# A nanobody interface on a Rugamonas Single Cache domain 2-containing protein

The nanobody covered a surface of mixed character on its target, a Single Cache domain 2-containing protein from Rugamonas. A short helical stretch led into a loop rich in polar and acidic residues, and neighbouring strands presented tryptophan and histidine rings. All structures and binding effects here were computed, and only experiments could confirm them.

Target sequence: MATGRRSALRRLMLAAAALAPALPLSAAPATTADNGTAERTLALVRRAVAHLQQVGPQRAFADFSDPRGAFVDGTLYIAVNDAVSGVNLAHGLTPKVVGNSLLELQDSDGVFVIKKLIAVGNSPNHRGWIEYKWPHPLSHQWQRKRAYTERVGGVLVTSGYFP

Starting nanobody: EVQLLESGGGLVQPGGSLRLSCAASGRTPSIYYMGWFRQAPGKGREFVATIYEVRDRTYYGDSVKGRFTISRDNSKNTAYLQMNSLRAEDTAVYYCAAATTALIVMRSPNDADYWGQGTQVTVSS

Modelled complex:
Amino acid sequence: MATGRRSALRRLMLAAAALAPALPLSAAPATTADNGTAERTLALVRRAVAHLQQVGPQRAFADFSDPRGAFVDGTLYIAVNDAVSGVNLAHGLTPKVVGNSLLELQDSDGVFVIKKLIAVGNSPNHRGWIEYKWPHPLSHQWQRKRAYTERVGGVLVTSGYFP
Amino acid sequence: EVQLLESGGGLVQPGGSLRLSCAASGRTPSIYYMGWFRQAPGKGREFVATIYEVRDRTYYGDSVKGRFTISRDNSKNTAYLQMNSLRAEDTAVYYCAAATTALIVMRSPNDADYWGQGTQVTVSS
């Protein structure tokens, strides 16, 4: 471990989601103009929910966690968290976080992002939008992010964009 | 590519103090955590301390809490580890580490994305 970590910084990752700023990267093909939109974010979450219901969690979470897969779209990606514990179950940009509780995660304003997502999942409609600050995958600056989350059974399926 | 350069190690008597520095350089992605791990002979890397860029929140391993202080100097991209009340069991190679995701507090070697070369700290009784 003395030699440092191999090449993790070179993962070319772009997506916008509630829980994970992209690792940088270098030659991002998404331009500064591809911050996503509310419409595309909602559509991505809906498609992910349908996929989860069709193929079951084992296959769906693997598909969501593929940074080159069908559930990464520019700066948009899917994250899945346990709706009670906040443990990450899938992550389209930073798969190494799978299995970790993200309950302690705070944005630049000190907001506990996952606790806000859980509160939405426990609301009467089990879905909705929240806002918080998140590092933009290209600029690396903390910026306002809008995330849509929907509870499906015991998990929250989330994506987000930079307005 | 981030390069982390440690300095400040050396030989010190029990009860003494040392201050380690870690300077980050190179083409950097954003670094959200900087911290220190240590490795005594024949052992794995043990978490020492980490500092989060958000409000400079700090986290410490149980064995050093109250004796070590981590801080940073934004103008220099440098983290510091002030080590007071040193004991023989603090003898180790101390490695600076950095994490490029904000998602997880950097408390395990697997959370780190970059490592320094290490600096020896020897507390001789």
């Amino acid at each position: 471990m003395a030699t440092g970590r191999r090449s993790a910084l070179r993962r070319l990752m772009l997506a916008a989601a509630a829980l994970a700023p992209a690792l940088p990267l270098s030659a991002a093909p998404a331009t500064t103009a591809d911050n996503g939109t509310a419409e595309r974010t909602l559509a991505l979450v809906r498609r992910a929910v349908a996929h989860l219901q069709q193929v079951g969690p084992q296959r769906a979470f693997a598909d969501f966690s593929d940074p080159r897969g069908a559930f990464v779209d520019g700066t948009l990606y899917i994250a899945v968290n346990d709706a009670v514990s906040g443990v990450n179950l899938a992550h389209g940009l930073t798969p190494k976080v799978v299995g970790n509780s993200l309950l302690e995660l705070q944005d630049s304003d000190g907001v506990f992002v996952i606790k806000k997502l859980i509160a939405v999942g426990n609301s009467p409609n089990h879905r909705g939008w929240i806002e918080y600050k998140w590092p933009h995958p290209l600029s690396h600056q903390w910026q306002r992010k809008r995330a849509y989350t929907e509870r499906v059974g015991g998990v929250l399926v989330t994506s987000g964009y930079f307005p | 590519e981030v390069q982390l350069l440690e300095s400040g190690g050396g030989l010190v008597q029990p009860g003494g103090s040392l201050r380690l520095s870690c300077a980050a350089s190179g083409r950097t992605p954003s670094i959200y955590y900087m911290g220190w791990f240590r490795q005594a002979p024949g052992k794995g890397r043990e978490f020492v301390a980490t500092i989060y860029e958000v409000r400079d929140r700090t986290y410490y391993g149980d064995s050093v809490k109250g004796r070590f202080t981590i801080s940073r100097d934004n103008s220099k991209n440098t983290a510091y580890l002030q080590m007071n009340s040193l004991r023989a069991e603090d003898t180790a190679v101390y490695y600076c580490a950095a994490a490029t995701t904000a998602l997880i507090v950097m408390r395990s070697p697997n959370d780190a994305d970059y490592w320094g070369q290490g600096t020896q700290v020897t507390v001789s009784s």

Numbering runs sequentially along each chain, without an antibody scheme, and edits always refer to the binder. At the start, binder Y32 in CDR1 lay against target P135 and W142, while CDR2 met W142 and the target's Q106–D109 loop. CDR3 covered the patch around target V97 and formed salt bridges to target K96 and E104. Each design was built on and compared with the reference, meaning the best design up to that point.

## The CDR3 contact patch and the rim

Design 1 combined R55S/I104N/P109L, and predicted binding was reduced. Binder R55 in CDR2 had hydrogen-bonded to the backbone of target D109. In CDR3, I104 had rested on target V97 and N100, while P109 had no stable partner. Shortening the arginine or making the isoleucine polar may have been costly, but the variant could not be placed reliably and no edit could be singled out.

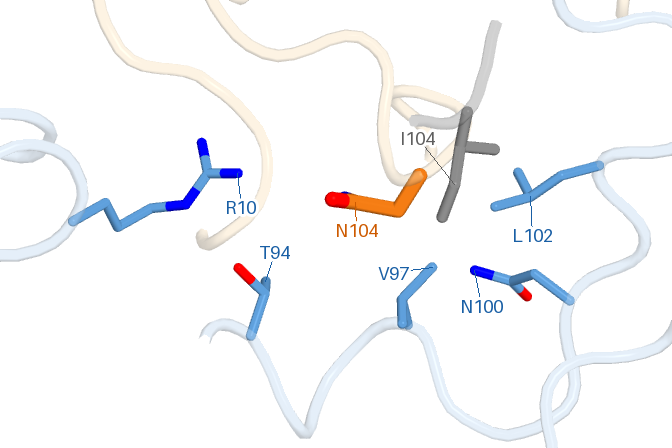
I104N near target T94, V97 and N100, with the old side chain in gray, the new one in orange and target residues in blue. In every panel, a dashed line is a polar contact in that particular model; the description keeps to bonds found in a majority of the models.

With P29F in CDR1, design 2 left predicted binding essentially unchanged. The proline had made no lasting contact, whereas the phenylalanine reached target H140. Ring-to-ring packing at this edge apparently added little, and the edit was not kept.

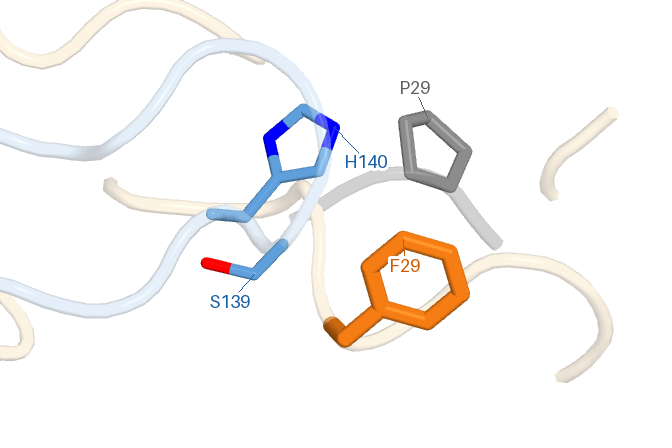
P29F beside target S139 and H140, with the old binder overlaid on the new pose.

Design 3 carried L103Q/V105I in CDR3, and the modelled interface improved. Binder L103 had sat against target H91, T94, V97 and W134; glutamine kept V97 and W134 and shifted toward target L105. Binder V105 had only grazed target E104, but the larger isoleucine packed against it, and binder I104 gained contact with target K96. A closer fit along the loop may explain the gain, and this design became the reference.

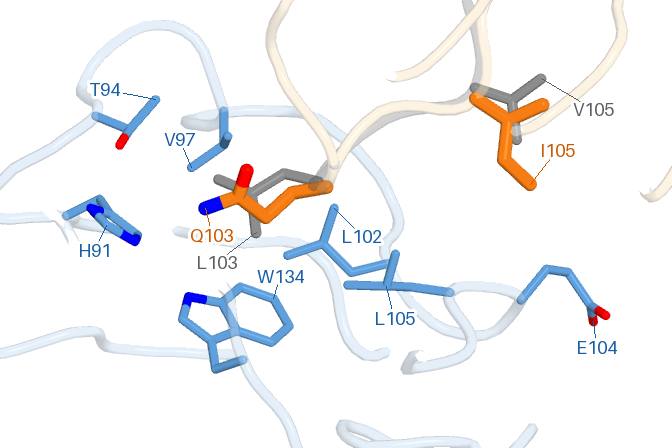
L103Q/V105I among target H91, T94, V97, E104, L105 and W134.

## CDR2 and the neighbouring CDR3 residues

In design 4, R57Y/R107K/D111E, the modelled interface deteriorated sharply. Binder R57 in CDR2 had both packed against and hydrogen-bonded to target Q106. In CDR3, R107 had been only marginally in contact with target E104, and D111 with target K96 and N100. Both CDR3 edits preserved charge, so the rigid tyrosine was a plausible culprit, but no dependable pose emerged to support that.

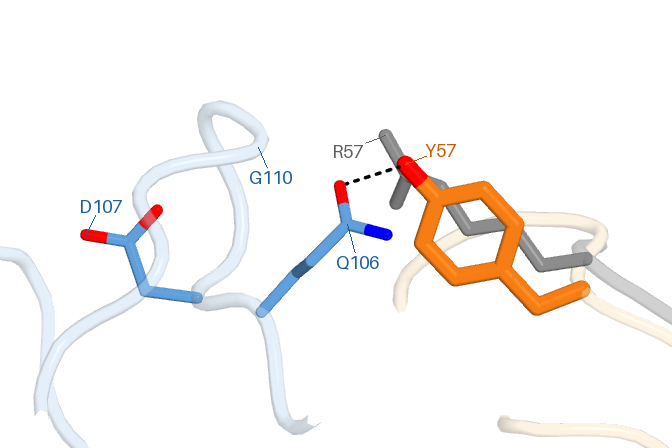
R57Y near target Q106, D107 and G110.

Design 5, Y52R/E53W/Q103L, was inferior by the score. In CDR2, arginine kept the hydrogen bond that Y52 had made to the target's Q106 backbone and added another to D107. Tryptophan gave up the bond from E53 to target W142 and found no steady replacement, while the restored L103 resumed its original contacts. The lost bond may have mattered, since a carboxylate suits tryptophan's ring NH, but the edits were not separated.

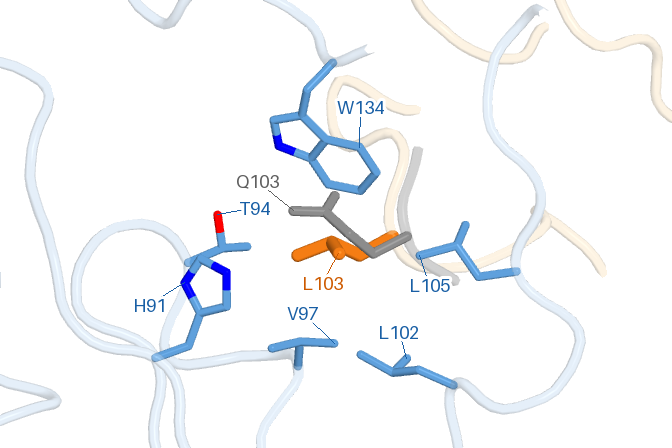
Q103L among target H91, T94, V97, L105 and W134.

Predicted binding was reduced by T101H, the CDR3 edit of design 6. The threonine had lightly brushed target T94, K96 and V97, and histidine packed against T94 alone. That firmer contact did not help, perhaps because the ring fitted the space poorly.

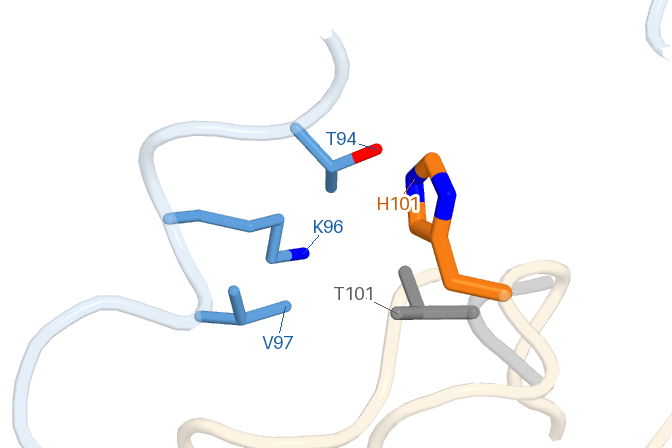
T101H next to target T94, K96 and V97.

Design 7 made the CDR2 edit Y52M and was superior by the score. Methionine gave up the tyrosine's hydrogen bond to the target's Q106 backbone and packed against target D107 and W142. Binder R55 now bonded to Q106 and leaned on target S108, while binder V54 left D107. A flexible, nonpolar side chain probably fitted better between the loop and the tryptophan. M52 was carried forward in the new reference.

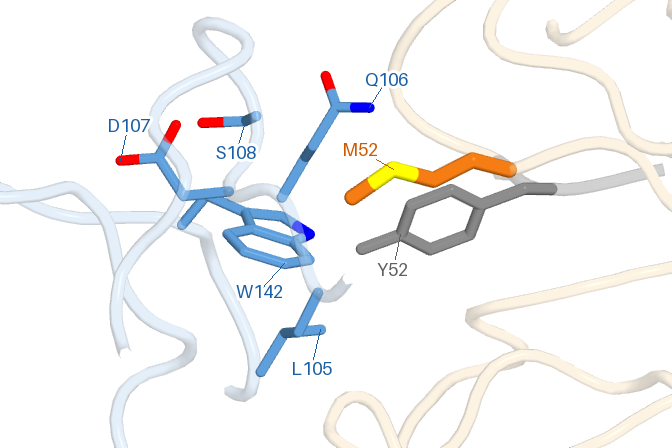
Y52M with target Q106, D107, S108 and W142.

## CDR3 between target K96 and W142

The modelled interface deteriorated with T101S in design 8. Serine kept only a faint contact with target K96, losing the threonine's light touch on T94 and V97. New contacts elsewhere, including a hydrogen bond from binder Y32 to the target's H140 backbone, did not compensate. With larger and smaller replacements both faring worse, threonine's size and shape appeared well matched to the site.

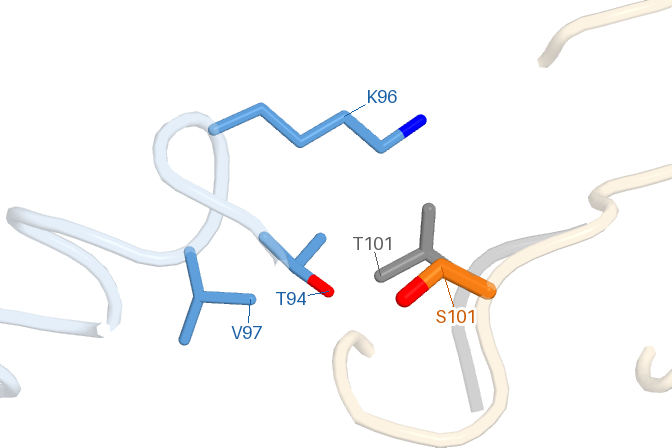
T101S next to target T94, K96 and V97.

Design 9 introduced A99D in CDR3, with predicted binding about unchanged. Alanine had no consistent partner, whereas aspartate formed a salt bridge with target K96, and binder T101 settled against T94 and K96. The charge pairing may have done little more than repay the cost of displacing water. The reference stayed as it was.

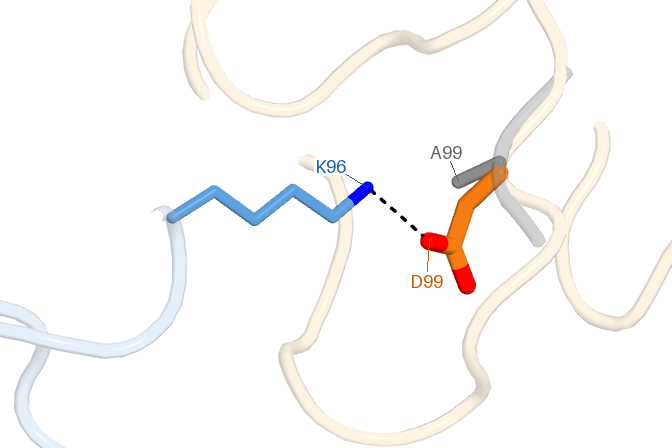
A99D and target K96, with the old binder overlaid on the new pose.

A102G made design 10 inferior by the score. The CDR3 alanine had packed against target P135 and W142, which glycine only skimmed, and binder Q103 lost target V97. In this background, removing the methyl group probably loosened the packing.

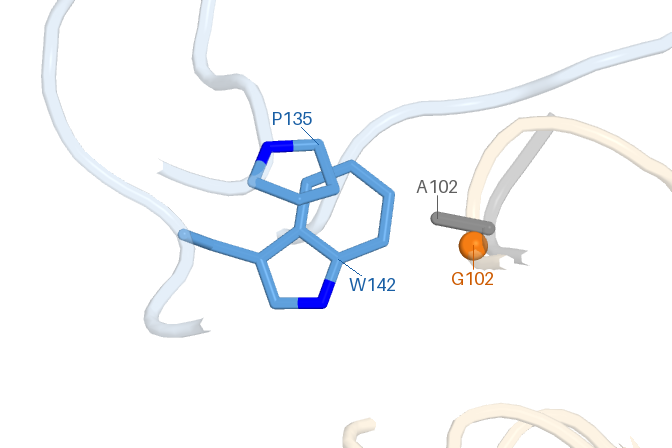
A102G facing target P135 and W142.

For design 11, Y32G/R57Q/T101V, predicted binding was reduced. Glycine abolished the packing of binder Y32 on target P135 and W142. Glutamine still lay against target Q106, as R57 had, and valine remained loosely beside target T94 and K96. Binder Q103 traded target V97 for P135. The missing aromatic ring was the most obvious loss, though its effect was not isolated.

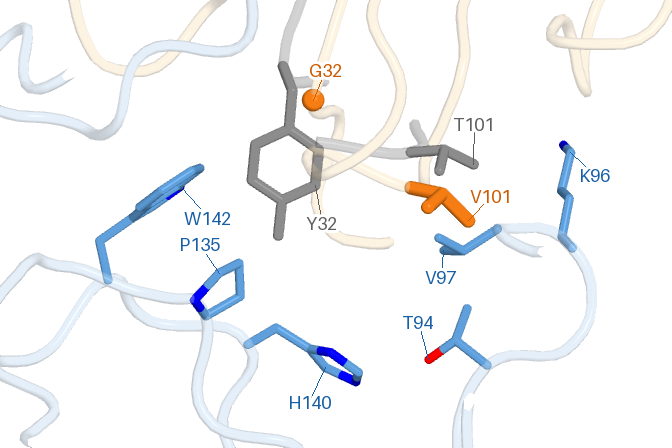
T101V and Y32G with target T94, K96, V97, P135 and W142.

Design 12 tested I104L, and predicted binding stayed about the same. Leucine covered target K96, V97 and N100 just as isoleucine had, suggesting that this spot accepted either branching pattern in a hydrophobic side chain. The reference retained I104.

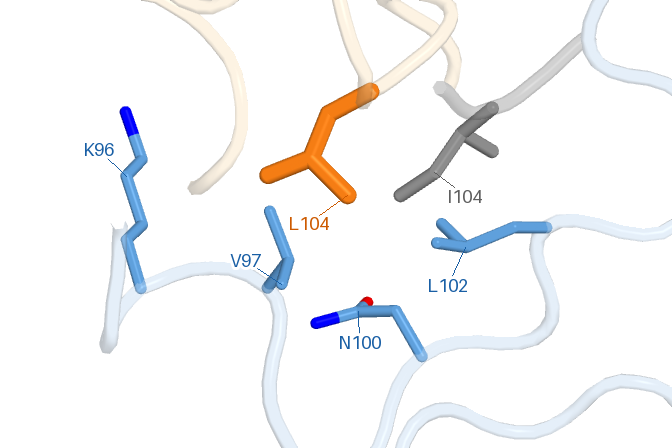
I104L against target K96, V97 and N100.

## CDR1 and the target's H140–W142 strand

Design 13 brought together S30A/R55K/I105F, and the modelled interface deteriorated. In CDR1, alanine touched target H140 as serine had. Lysine kept the contact with target S108 but exchanged R55's hydrogen bond to Q106 for a salt bridge with D109. Phenylalanine lost the packing of I105 on target E104, and binder I104 came away from target N100. Looser CDR3 packing may have outweighed the new charge pair.

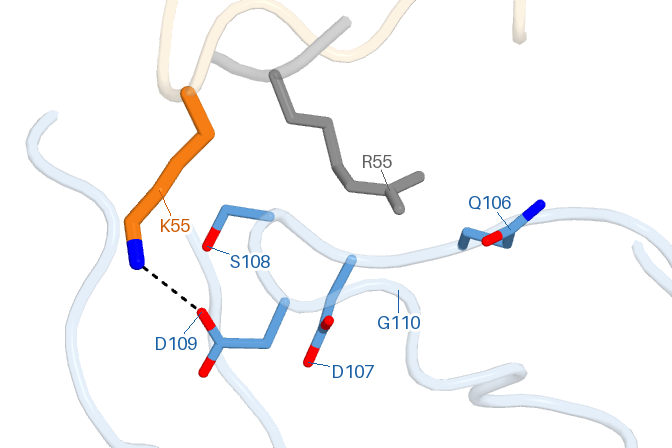
R55K beside target Q106, S108 and D109.

With Y33R/A99D/A102G, design 14 showed greatly improved predicted binding and became the reference. In CDR1, Y33 had grazed target L105, and arginine was only a little more engaged, also brushing Q106 and W142. Binder D99 again paired with target K96, and G102 again loosened the contact with P135 and W142. Binder S30 and Y32 gained hydrogen bonds to the target's H140 backbone and R55 packed on target D109, while M52 and V54 lost their packing on W142 and Q103 left V97.

Alone, A99D had been neutral and A102G unfavorable, so the gain pointed to Y33R or to cooperation among the edits. Glycine might have made room for the arginine, but Y33R was never tried alone, and the contacts did not explain so large a change.

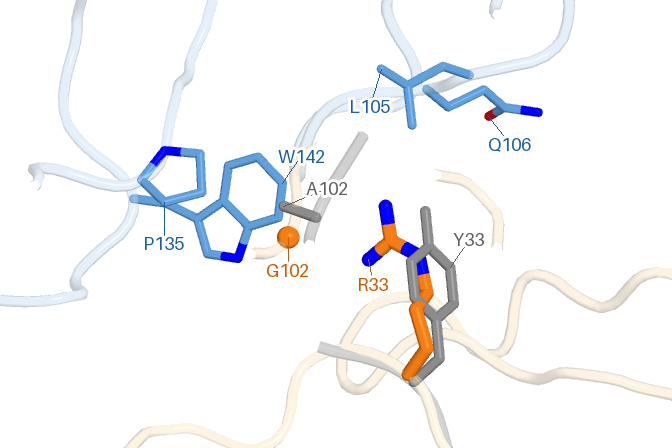
A102G and Y33R near target L105, Q106, P135 and W142.

Design 15, S30Q/Y32E/M52K, was far inferior by the score. Binder S30 and Y32 had bonded to the target's H140 backbone, and Y32 had also covered P135 and W142. Binder M52 had sat loosely by target Q106, D107 and W142. Placing charges beside this nonpolar patch probably hurt, although the model gave no trustworthy pose from which to read new contacts.

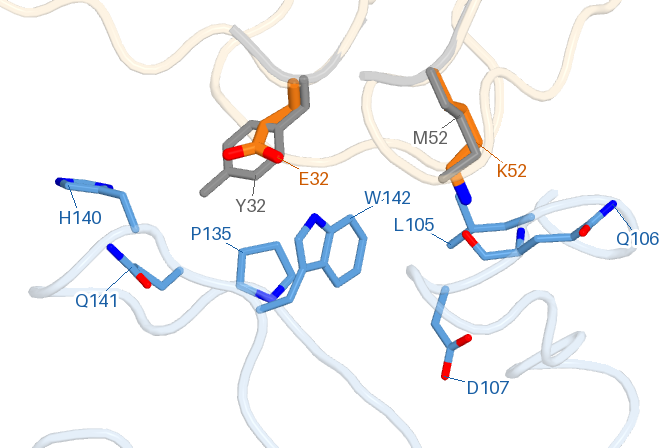
Y32E and M52K near target D107, P135, H140 and W142, with the variant overlaid on the earlier design's pose.

## The interface as a whole

Design 14 was the best overall, carrying Y33R/Y52M/A99D/A102G/L103Q/V105I. Its predicted binding was much improved over the start, and its interface was modelled with confidence.

Final nanobody: EVQLLESGGGLVQPGGSLRLSCAASGRTPSIYRMGWFRQAPGKGREFVATIMEVRDRTYYGDSVKGRFTISRDNSKNTAYLQMNSLRAEDTAVYYCAADTTGQIIMRSPNDADYWGQGTQVTVSS

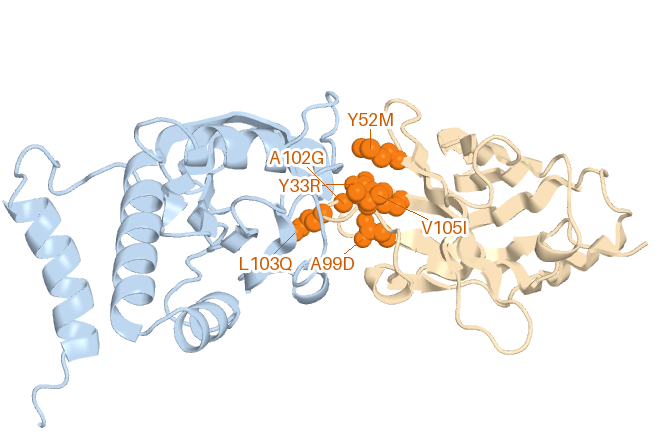
The whole final complex, with the target pale blue, the binder pale orange and side chains that differ from the start as orange spheres.

Along the target's H140–W142 strand and nearby P135, the predictions favored an aromatic ring at binder position 32, hydrogen bonds from S30 and Y32 to the H140 backbone, and an acceptor for W142 at E53. Beside the target's Q106–G110 loop, they favored flexible methionine at binder position 52, with the long side chains of R55 and R57 lying along the loop.

In CDR3, the favored pattern was threonine at 101, glutamine at 103 bonding to target H91 and T94, isoleucine or leucine at 104 over target V97, and isoleucine at 105 against target E104 and L105. Binder D99 and D113 paired with target K96, and D111 hydrogen-bonded to K96 and N100. Binder R33, D99 and G102 were supported only as a set.

The predictions argued against resizing T101 or removing the methyl at 102 on its own. Less certainly, since these edits came in groups, they disfavored losing the ring at 32, a positive charge at 52, a polar residue at 104, and aromatic rings at 53, 57 or 105. An extra ring contact or salt bridge was not enough by itself to improve predicted binding.